# Editing an antibody Fv against CopR

The target is the bacterial transcriptional activator protein CopR: MLQPREFRLLEYLMRNAGQVVTRTMLLEKVWDYHFDPQTNVIDVHISRLRSKIDKGFERPLLHTIRGAGYMIRDGLR

The starting Fv, numbered sequentially along each chain: VH: EVQLVESGGGLVQPGRSLRLSCTASGFTFTNYLMSWVRQAPGKGLEWVAEIQIKRRSYHTEYAESVKGRFTISRDDSKSIVYLQMNSLRTEDTALYYCTRDGQHYEGYEYMYDGGTDVWGKGTTVTVSS VL: DIQMTQSPSSVSASVGDRVTITCRASQSIVIDLNWYQQKPGKAPKLLIYAASKLESGVPSRFSGSGSGTDFTLTISSLQPEDFASYFCQQWHFYGVTFGGGTKVEME

Computed backbone of the complex, before any changes:
């Protein structure tokens, strides 16, 4: 079961599947923040989302791109 | 200190079997997908097989050229990857590399470090009469 | 299933030259493309992953670009240690495939 913020996060990531979504994009589009709160709020929600959606799939869908952001992939591997 | 050390290569006749081993050290082996890649003399690189971690049910995939003849497996307690090669053919002659896929878990995060970042030195398999 | 067409198969170049190597995938692989360098008698070394991300310890003269089907590795100013073979690799689909390789030779 996804919390409202987790659902909005998933929705945005899925609309941009195959594209790297930066931390700044997530703050603006999911949190409606136009500033950097300098907290790990995105990381916490990403972690919660990852734990919930990986249960339904044999391969990880949500990937972390070191130093850049996050991506949902639709590849077979 | 991250290392992959292959062993078990040698000269064998067509139709025979060999088992390759790869001993891993210096990293959390249980978090990484492991693979075998081969290179025939003077030729390019050919992926052979891969095996996933326990969390992903040890899922395996094989190149079409070896499917049904080769079996990849892993022993997480010993940090060893195996390649059982049956019904060997002359076209299986190659230097066989054990490799680590860059995609891995760090805690709860799945990292998209999608390159093959660690390679062993390889073990040579020669199949000839 | 996925064909990786790498070109050129060889290039003759001098120290200081800009070298460009291309790979084309037969189907979209998004950004799931890596570049490797291999010197004679050595295992391949990862240079670029995710089409454009520089692996740690790799000099900044190496860069990667592209997405979908067309990808490029660029060496902005060739150094003596860069004479080697280069391979692309797709990992988007099962049956991971490498390009045929490009040998960069001293002119």
């Amino acid at each position: 079961m996804l919390q409202p913020r987790e659902f909005r996060l998933l929705e945005y990531l899925m609309r941009n599947a195959g594209q790297v979504v930066t931390r700044t994009m997530l703050l603006e589009k999911v949190w409606d923040y136009h500033f950097d709160p300098q907290t790990n709020v995105i990381d916490v929600h990403i972690s919660r989302l990852r734990s919930k959606i990986d249960k339904g799939f044999e391969r990880p869908l949500l990937h972390t791109i070191r130093g850049a952001g996050y991506m949902i992939r639709d590849g077979l591997r | 200190e991250v290392q992959l050390v292959e062993s078990g290569g040698g000269l064998v006749q067509p139709g025979r079997s060999l088992r390759l081993s790869c001993t891993a050290s210096g990293f959390t082996f249980t978090n990484y997908l492991m693979s075998w890649v081969r290179q025939a003399p003077g030729k390019g690189l050919e992926w052979v097989a891969e095996i996933q971690i326990k969390r992903r049910s040890y899922h395996t995939e094989y190149a079409e050229s070896v499917k049904g003849r080769f079996t990849i497996s892993r022993d997480d307690s010993k940090s060893i990857v195996y390649l059982q090669m049956n019904s060997l053919r002359t076209e299986d002659t190659a230097l066989y590399y054990c490799t680590r896929d860059g995609q891995h878990y760090e805690g709860y995060e799945y990292m998209y470090d999608g390159g093959t970042d660690v390679w062993g030195k390889g073990t040579t398999v020669t199949v000839s009469s | 299933d996925i064909q990786m067409t790498q070109s050129p198969s060889s290039v003759s170049a001098s120290v200081g030259d800009r070298v460009t190597i291309t790979c084309r995938a037969s189907q979209s692989i998004v950004i799931d493309l890596n570049w490797y360098q291999q010197k004679p008698g050595k295992a391949p070394k990862l240079l670029i992953y995710a089409a454009s991300k520089l692996e740690s310890g790799v000099p900044s003269r190496f860069s990667g670009s592209g997405s979908g089907t067309d990808f490029t590795l660029t060496i902005s100013s060739l150094q003596p240690e860069d004479f080697a073979s280069y391979f692309c690799q797709q990992w988007h689909f099962y049956g991971v495939t490498f390009g045929g390789g490009t040998k960069v030779e001293m002119e």

All structures and binding effects here come from computation, not measurement.

1. What does light-chain W91->E do in CDR-L3? Prediction: it ranks about level with the starting design. The start cannot be placed reliably on CopR, so there are no old contacts to compare. The glutamate forms a salt bridge with target R77, but to no clear benefit, and the start remains the baseline.

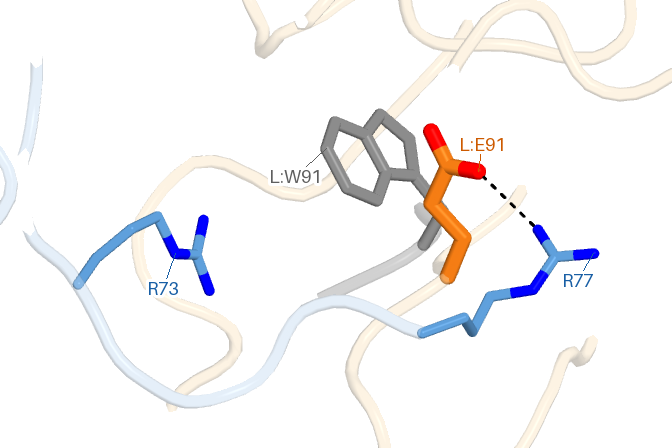
Light-chain W91->E near target R73 and R77, with the old side chain gray, the new one orange and target residues blue. These views use one predicted model apiece and draw its polar contacts as dashes; some don't hold up in repeat predictions, and the text doesn't count them.

2. How does light-chain V30->R/F93->G fare? Prediction: it ranks far better and becomes the baseline. Where the binding mode was uncertain, R30 in CDR-L1 now rests against target G18 and forms a salt bridge with target D74, while G93 in CDR-L3 grazes target L76 and R77. Either the added charge or the removed bulk could help, but the paired edits cannot be credited separately.

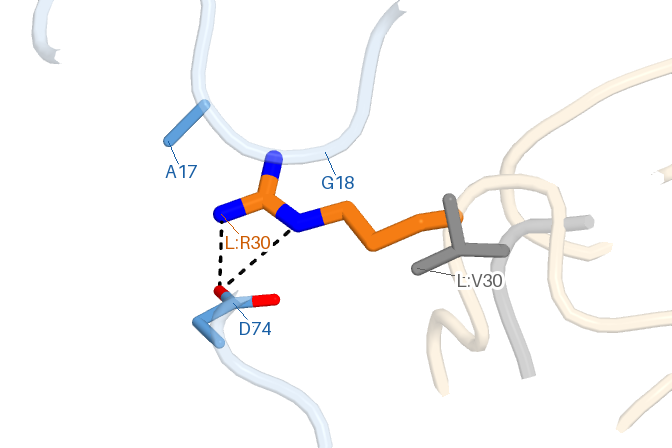
Light-chain V30->R with target A17, G18 and D74.

3. What happens with heavy-chain R56->Y in CDR-H2? Prediction: the mutant comes out far behind. Arginine lay along target E58, R59 and P60, hydrogen bonding to the E58 backbone. Tyrosine instead meets target V20, T22 and A68 in a shifted pose, and contacts with target R50, M71 and L76 are lost elsewhere. The arginine probably helps set the docking orientation, and it stays.

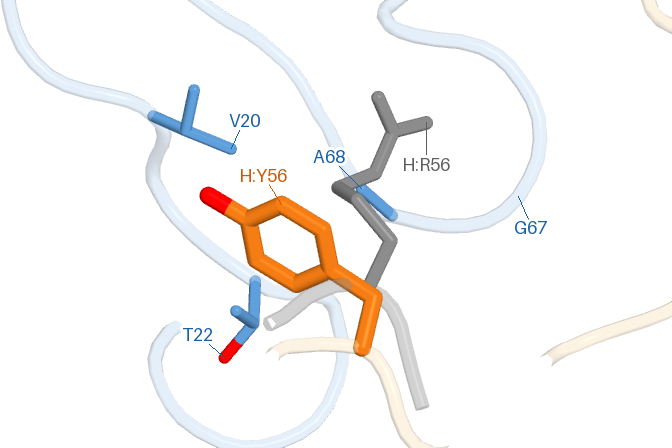
Heavy-chain R56->Y with target V20, T22, G67 and A68, the old binder overlaid on the new pose.

4. And its neighbor, heavy-chain R55->L? Prediction: a far weaker binder is expected, so the baseline holds. R55 has no consistent contact with CopR, yet the leucine mutant cannot be docked reliably. The contacts do not explain this result.

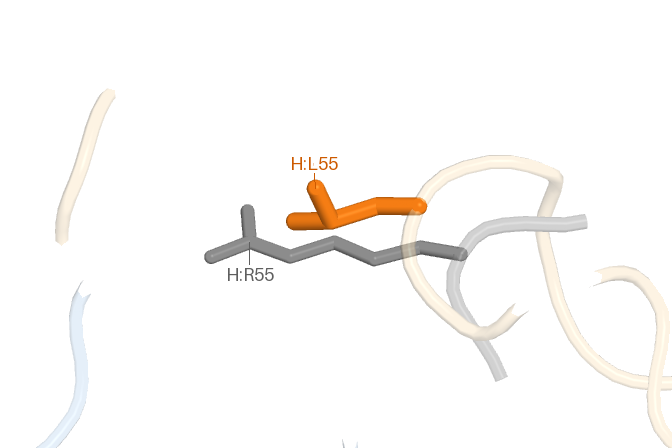
Heavy-chain R55->L, with no target residue near enough to draw.

5. How does heavy-chain D113->Y in CDR-H3 compare? Prediction: it underperforms by a wide margin in silico. Aspartate formed a salt bridge with target R66, whereas tyrosine finds no lasting partner. Contacts with target M71, D74 and R77 also disappear elsewhere. The charge pair appears to support the wider interface, and D113 is retained.

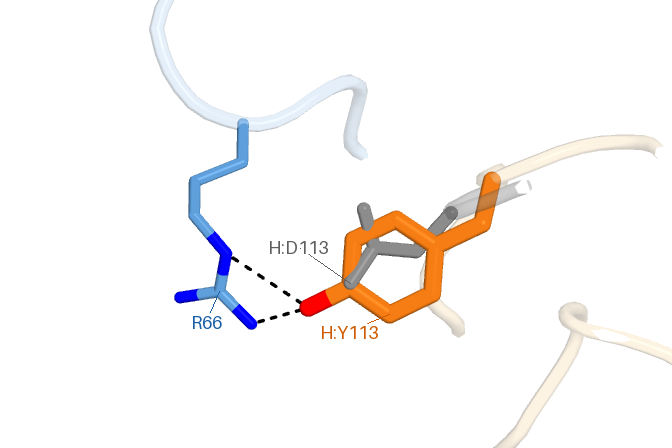
Heavy-chain D113->Y with target R66.

6. What follows from heavy-chain Q103->N in CDR-H3? Prediction: this one ranks better and is carried forward. Glutamine only brushed target H63, R73 and R77. Asparagine, one methylene shorter, sits against R77 and hydrogen bonds to its backbone, suggesting a better-placed amide. Other binder residues gain hydrogen bonds to target A17, L76 and R77, although some packing against R73 and R77 is lost.

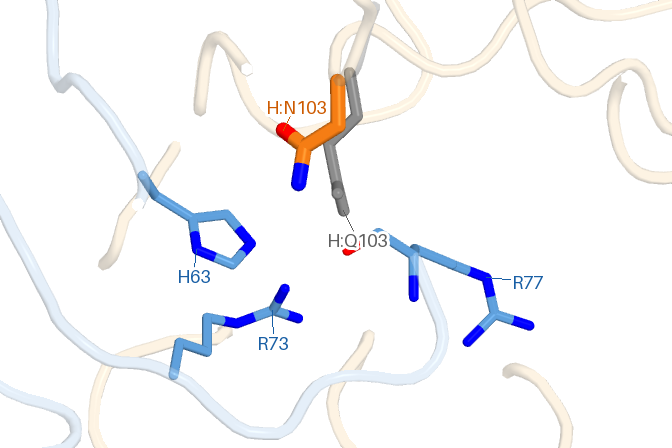
Heavy-chain Q103->N with target H63, R73 and R77.

7. Where does heavy-chain S57->E in CDR-H2 land? Prediction: it comes out behind and is dropped. Serine hydrogen bonded to target E58, but glutamate makes no stable contact, plausibly because the two acids repel. Packing against target R73 and R77 returns, while the recently gained bonds to the backbone of target A17, L76 and R77 vanish.

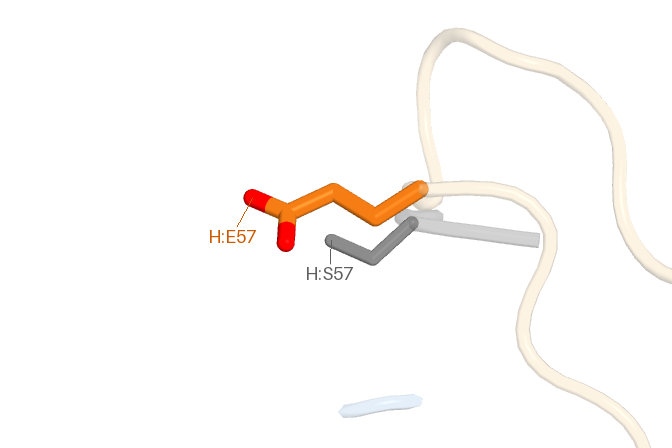
Heavy-chain S57->E, the old binder overlaid on the new pose, with no target residue near enough to draw.

8. What about light-chain K53->I in CDR-L2? Prediction: it outperforms the baseline in silico and replaces it. Lysine leaned on target I65, which isoleucine only skims, so the local contact does not explain the gain. The benefit may be indirect: light-chain Y94 gains a backbone hydrogen bond to target R77, and light-chain V96 settles against the same residue. Heavy-chain R56 also ends up near the like-charged target R59.

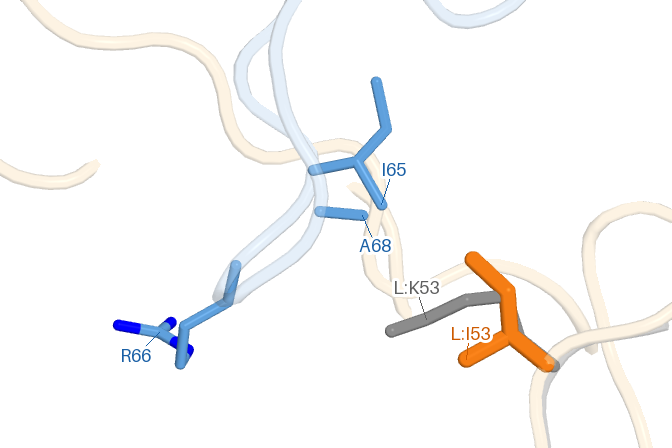
Light-chain K53->I with target I65, R66 and A68.

9. What is the effect of light-chain W91->D? Prediction: the mutant ranks worse, and tryptophan stays. W91 lay against target R77 and hydrogen bonded to it through its own backbone. Aspartate still touches R77 but loses that bond, and heavy-chain Q52 loses its bond to the target L76 backbone. Glutamate brought no gain in the starting design either, so a nearby arginine seems insufficient to favor an acid here.

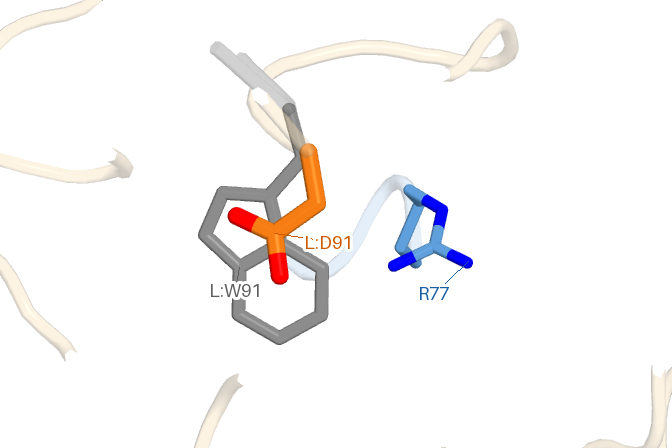
Light-chain W91->D with target R77.

10. How does heavy-chain Y110->I in CDR-H3 turn out? Prediction: it ranks far worse and is set aside. Tyrosine contacted target P60, H63 and R77. Isoleucine keeps the first two and the backbone pairing with target T64, but trades R77 for L76. Despite new contacts elsewhere, heavy-chain Q52, R56 and S57 lose hydrogen bonds to target L76 or E58. The branched side chain may fit in a way that unsettles CDR-H2.

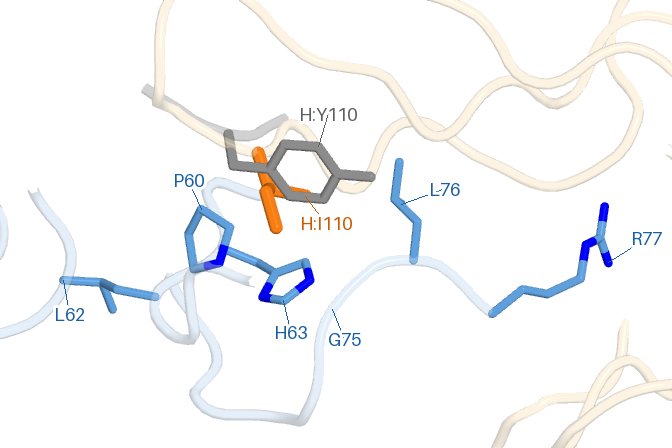
Heavy-chain Y110->I with target P60, L62, H63, G75, L76 and R77.

11. What does heavy-chain R56->S change? Prediction: it is expected to be a weaker binder, leaving the baseline in place. Serine preserves the contact and hydrogen bond with target E58, but gives up arginine's reach to target R59, P60 and the L76 backbone. Removing the like-charge encounter with R59 apparently does not compensate. Together with the tyrosine mutant, this suggests a need for a long, flexible hydrogen bond donor.

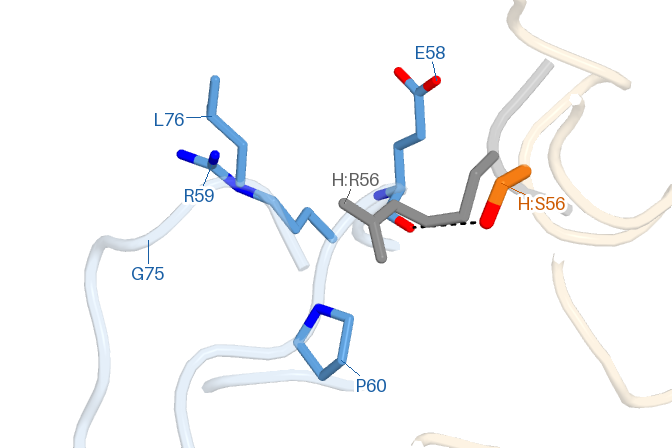
Heavy-chain R56->S with target E58, R59, P60, G75 and L76.

12. How does heavy-chain R55->S/M111->N perform? Prediction: it falls far behind, and neither edit is kept. In the baseline, R55 lightly touches target E58, and M111 in CDR-H3 lies against target T64 and R66. The mutant has no dependable binding mode. Losing the methionine's packing may matter, but position 55 was sensitive on its own, so the blame cannot be assigned.

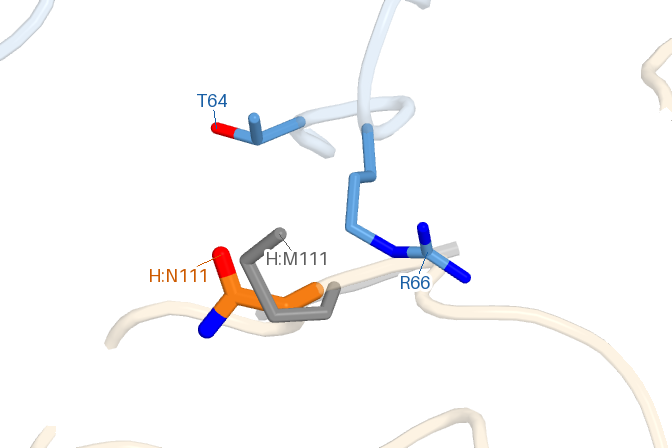
Heavy-chain M111->N with target T64 and R66.

13. What comes of heavy-chain Y110->S? Prediction: it underperforms in silico, so tyrosine remains. The pose shifts, with serine retaining target P60, H63 and the T64 backbone pairing but losing R77. It adds a hydrogen bond to target H63 and, through its backbone, to target R50, while CDR-H2 loses bonds to target L76. The new polar contacts may explain why serine costs less than isoleucine, though neither matches the ring.

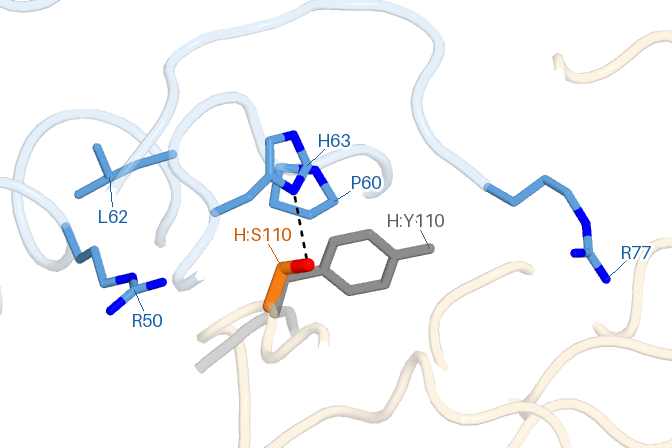
Heavy-chain Y110->S with target R50, P60, L62, H63 and R77.

14. Where does heavy-chain M111->K rank? Prediction: far worse than the baseline, which stands. Methionine lay against both target T64 and R66. Lysine keeps the T64 contact but brings a positive charge close to R66, making repulsion a likely cause. Light-chain W91 also loses its hydrogen bond to target R77, and light-chain V96 its contact there.

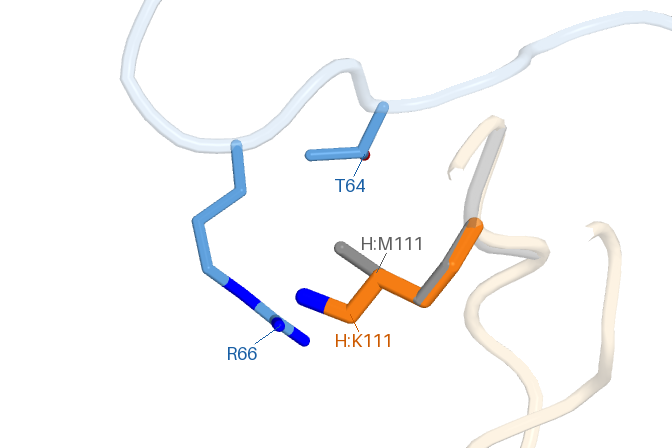
Heavy-chain M111->K with target T64 and R66.

15. What happens with heavy-chain N103->W/D113->W? Prediction: binding is expected to be far weaker, and the pair is dropped. N103 bonded to the target R77 backbone and D113 paired with target R66, whereas the mutant cannot be positioned with confidence. Bulky rings probably suit these polar sites poorly, although neither edit is tested alone.

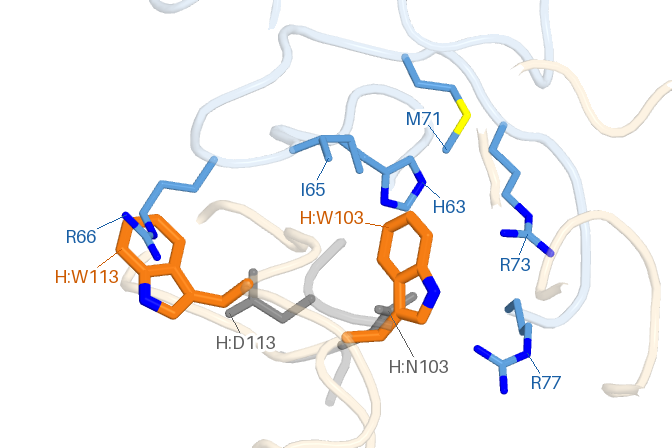
Heavy-chain N103->W/D113->W with target H63, I65, R66, M71, R73 and R77.

The best design of the series carries heavy-chain Q103->N and light-chain V30->R/K53->I/F93->G. It ranks far better than the start and has a confidently predicted interface.

Its sequence: VH: EVQLVESGGGLVQPGRSLRLSCTASGFTFTNYLMSWVRQAPGKGLEWVAEIQIKRRSYHTEYAESVKGRFTISRDDSKSIVYLQMNSLRTEDTALYYCTRDGNHYEGYEYMYDGGTDVWGKGTTVTVSS VL: DIQMTQSPSSVSASVGDRVTITCRASQSIRIDLNWYQQKPGKAPKLLIYAASILESGVPSRFSGSGSGTDFTLTISSLQPEDFASYFCQQWHGYGVTFGGGTKVEME

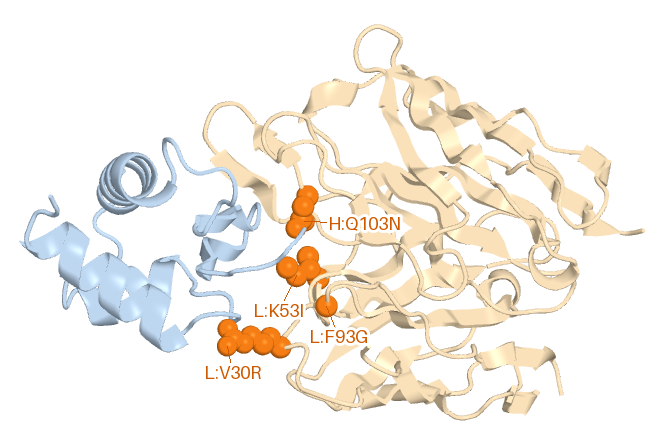
The final complex, with CopR pale blue, the binder pale orange and side chains that differ from the start as orange spheres.

The predictions favor a binder whose CDR-H3 runs along the CopR strand around T64. Heavy-chain Y110 and Y112 pair with that residue's backbone and provide aromatic packing around target H63. Near target R66, the preferred arrangement is an uncharged methionine at heavy-chain 111, with salt bridges from heavy-chain E106 and D113. The target E58 to P60 loop suits a long arginine at heavy-chain 56 and a small hydroxyl at 57.

Around target R77, the predictions favor a short amide at heavy-chain 103 and tryptophan at light-chain 91. Light-chain R30 and G93 are favored as a pair, and isoleucine ranks above lysine at light-chain 53. Salt bridges from heavy-chain E50 to target R77 and light-chain D32 to target R73 are also modelled, though no mutant tests them.

The edits to avoid are those that put an acid beside target E58, put a positive charge beside target R66, or replace heavy-chain R56, Y110 or D113. Heavy-chain R55 also looks worth keeping, despite making little direct contact.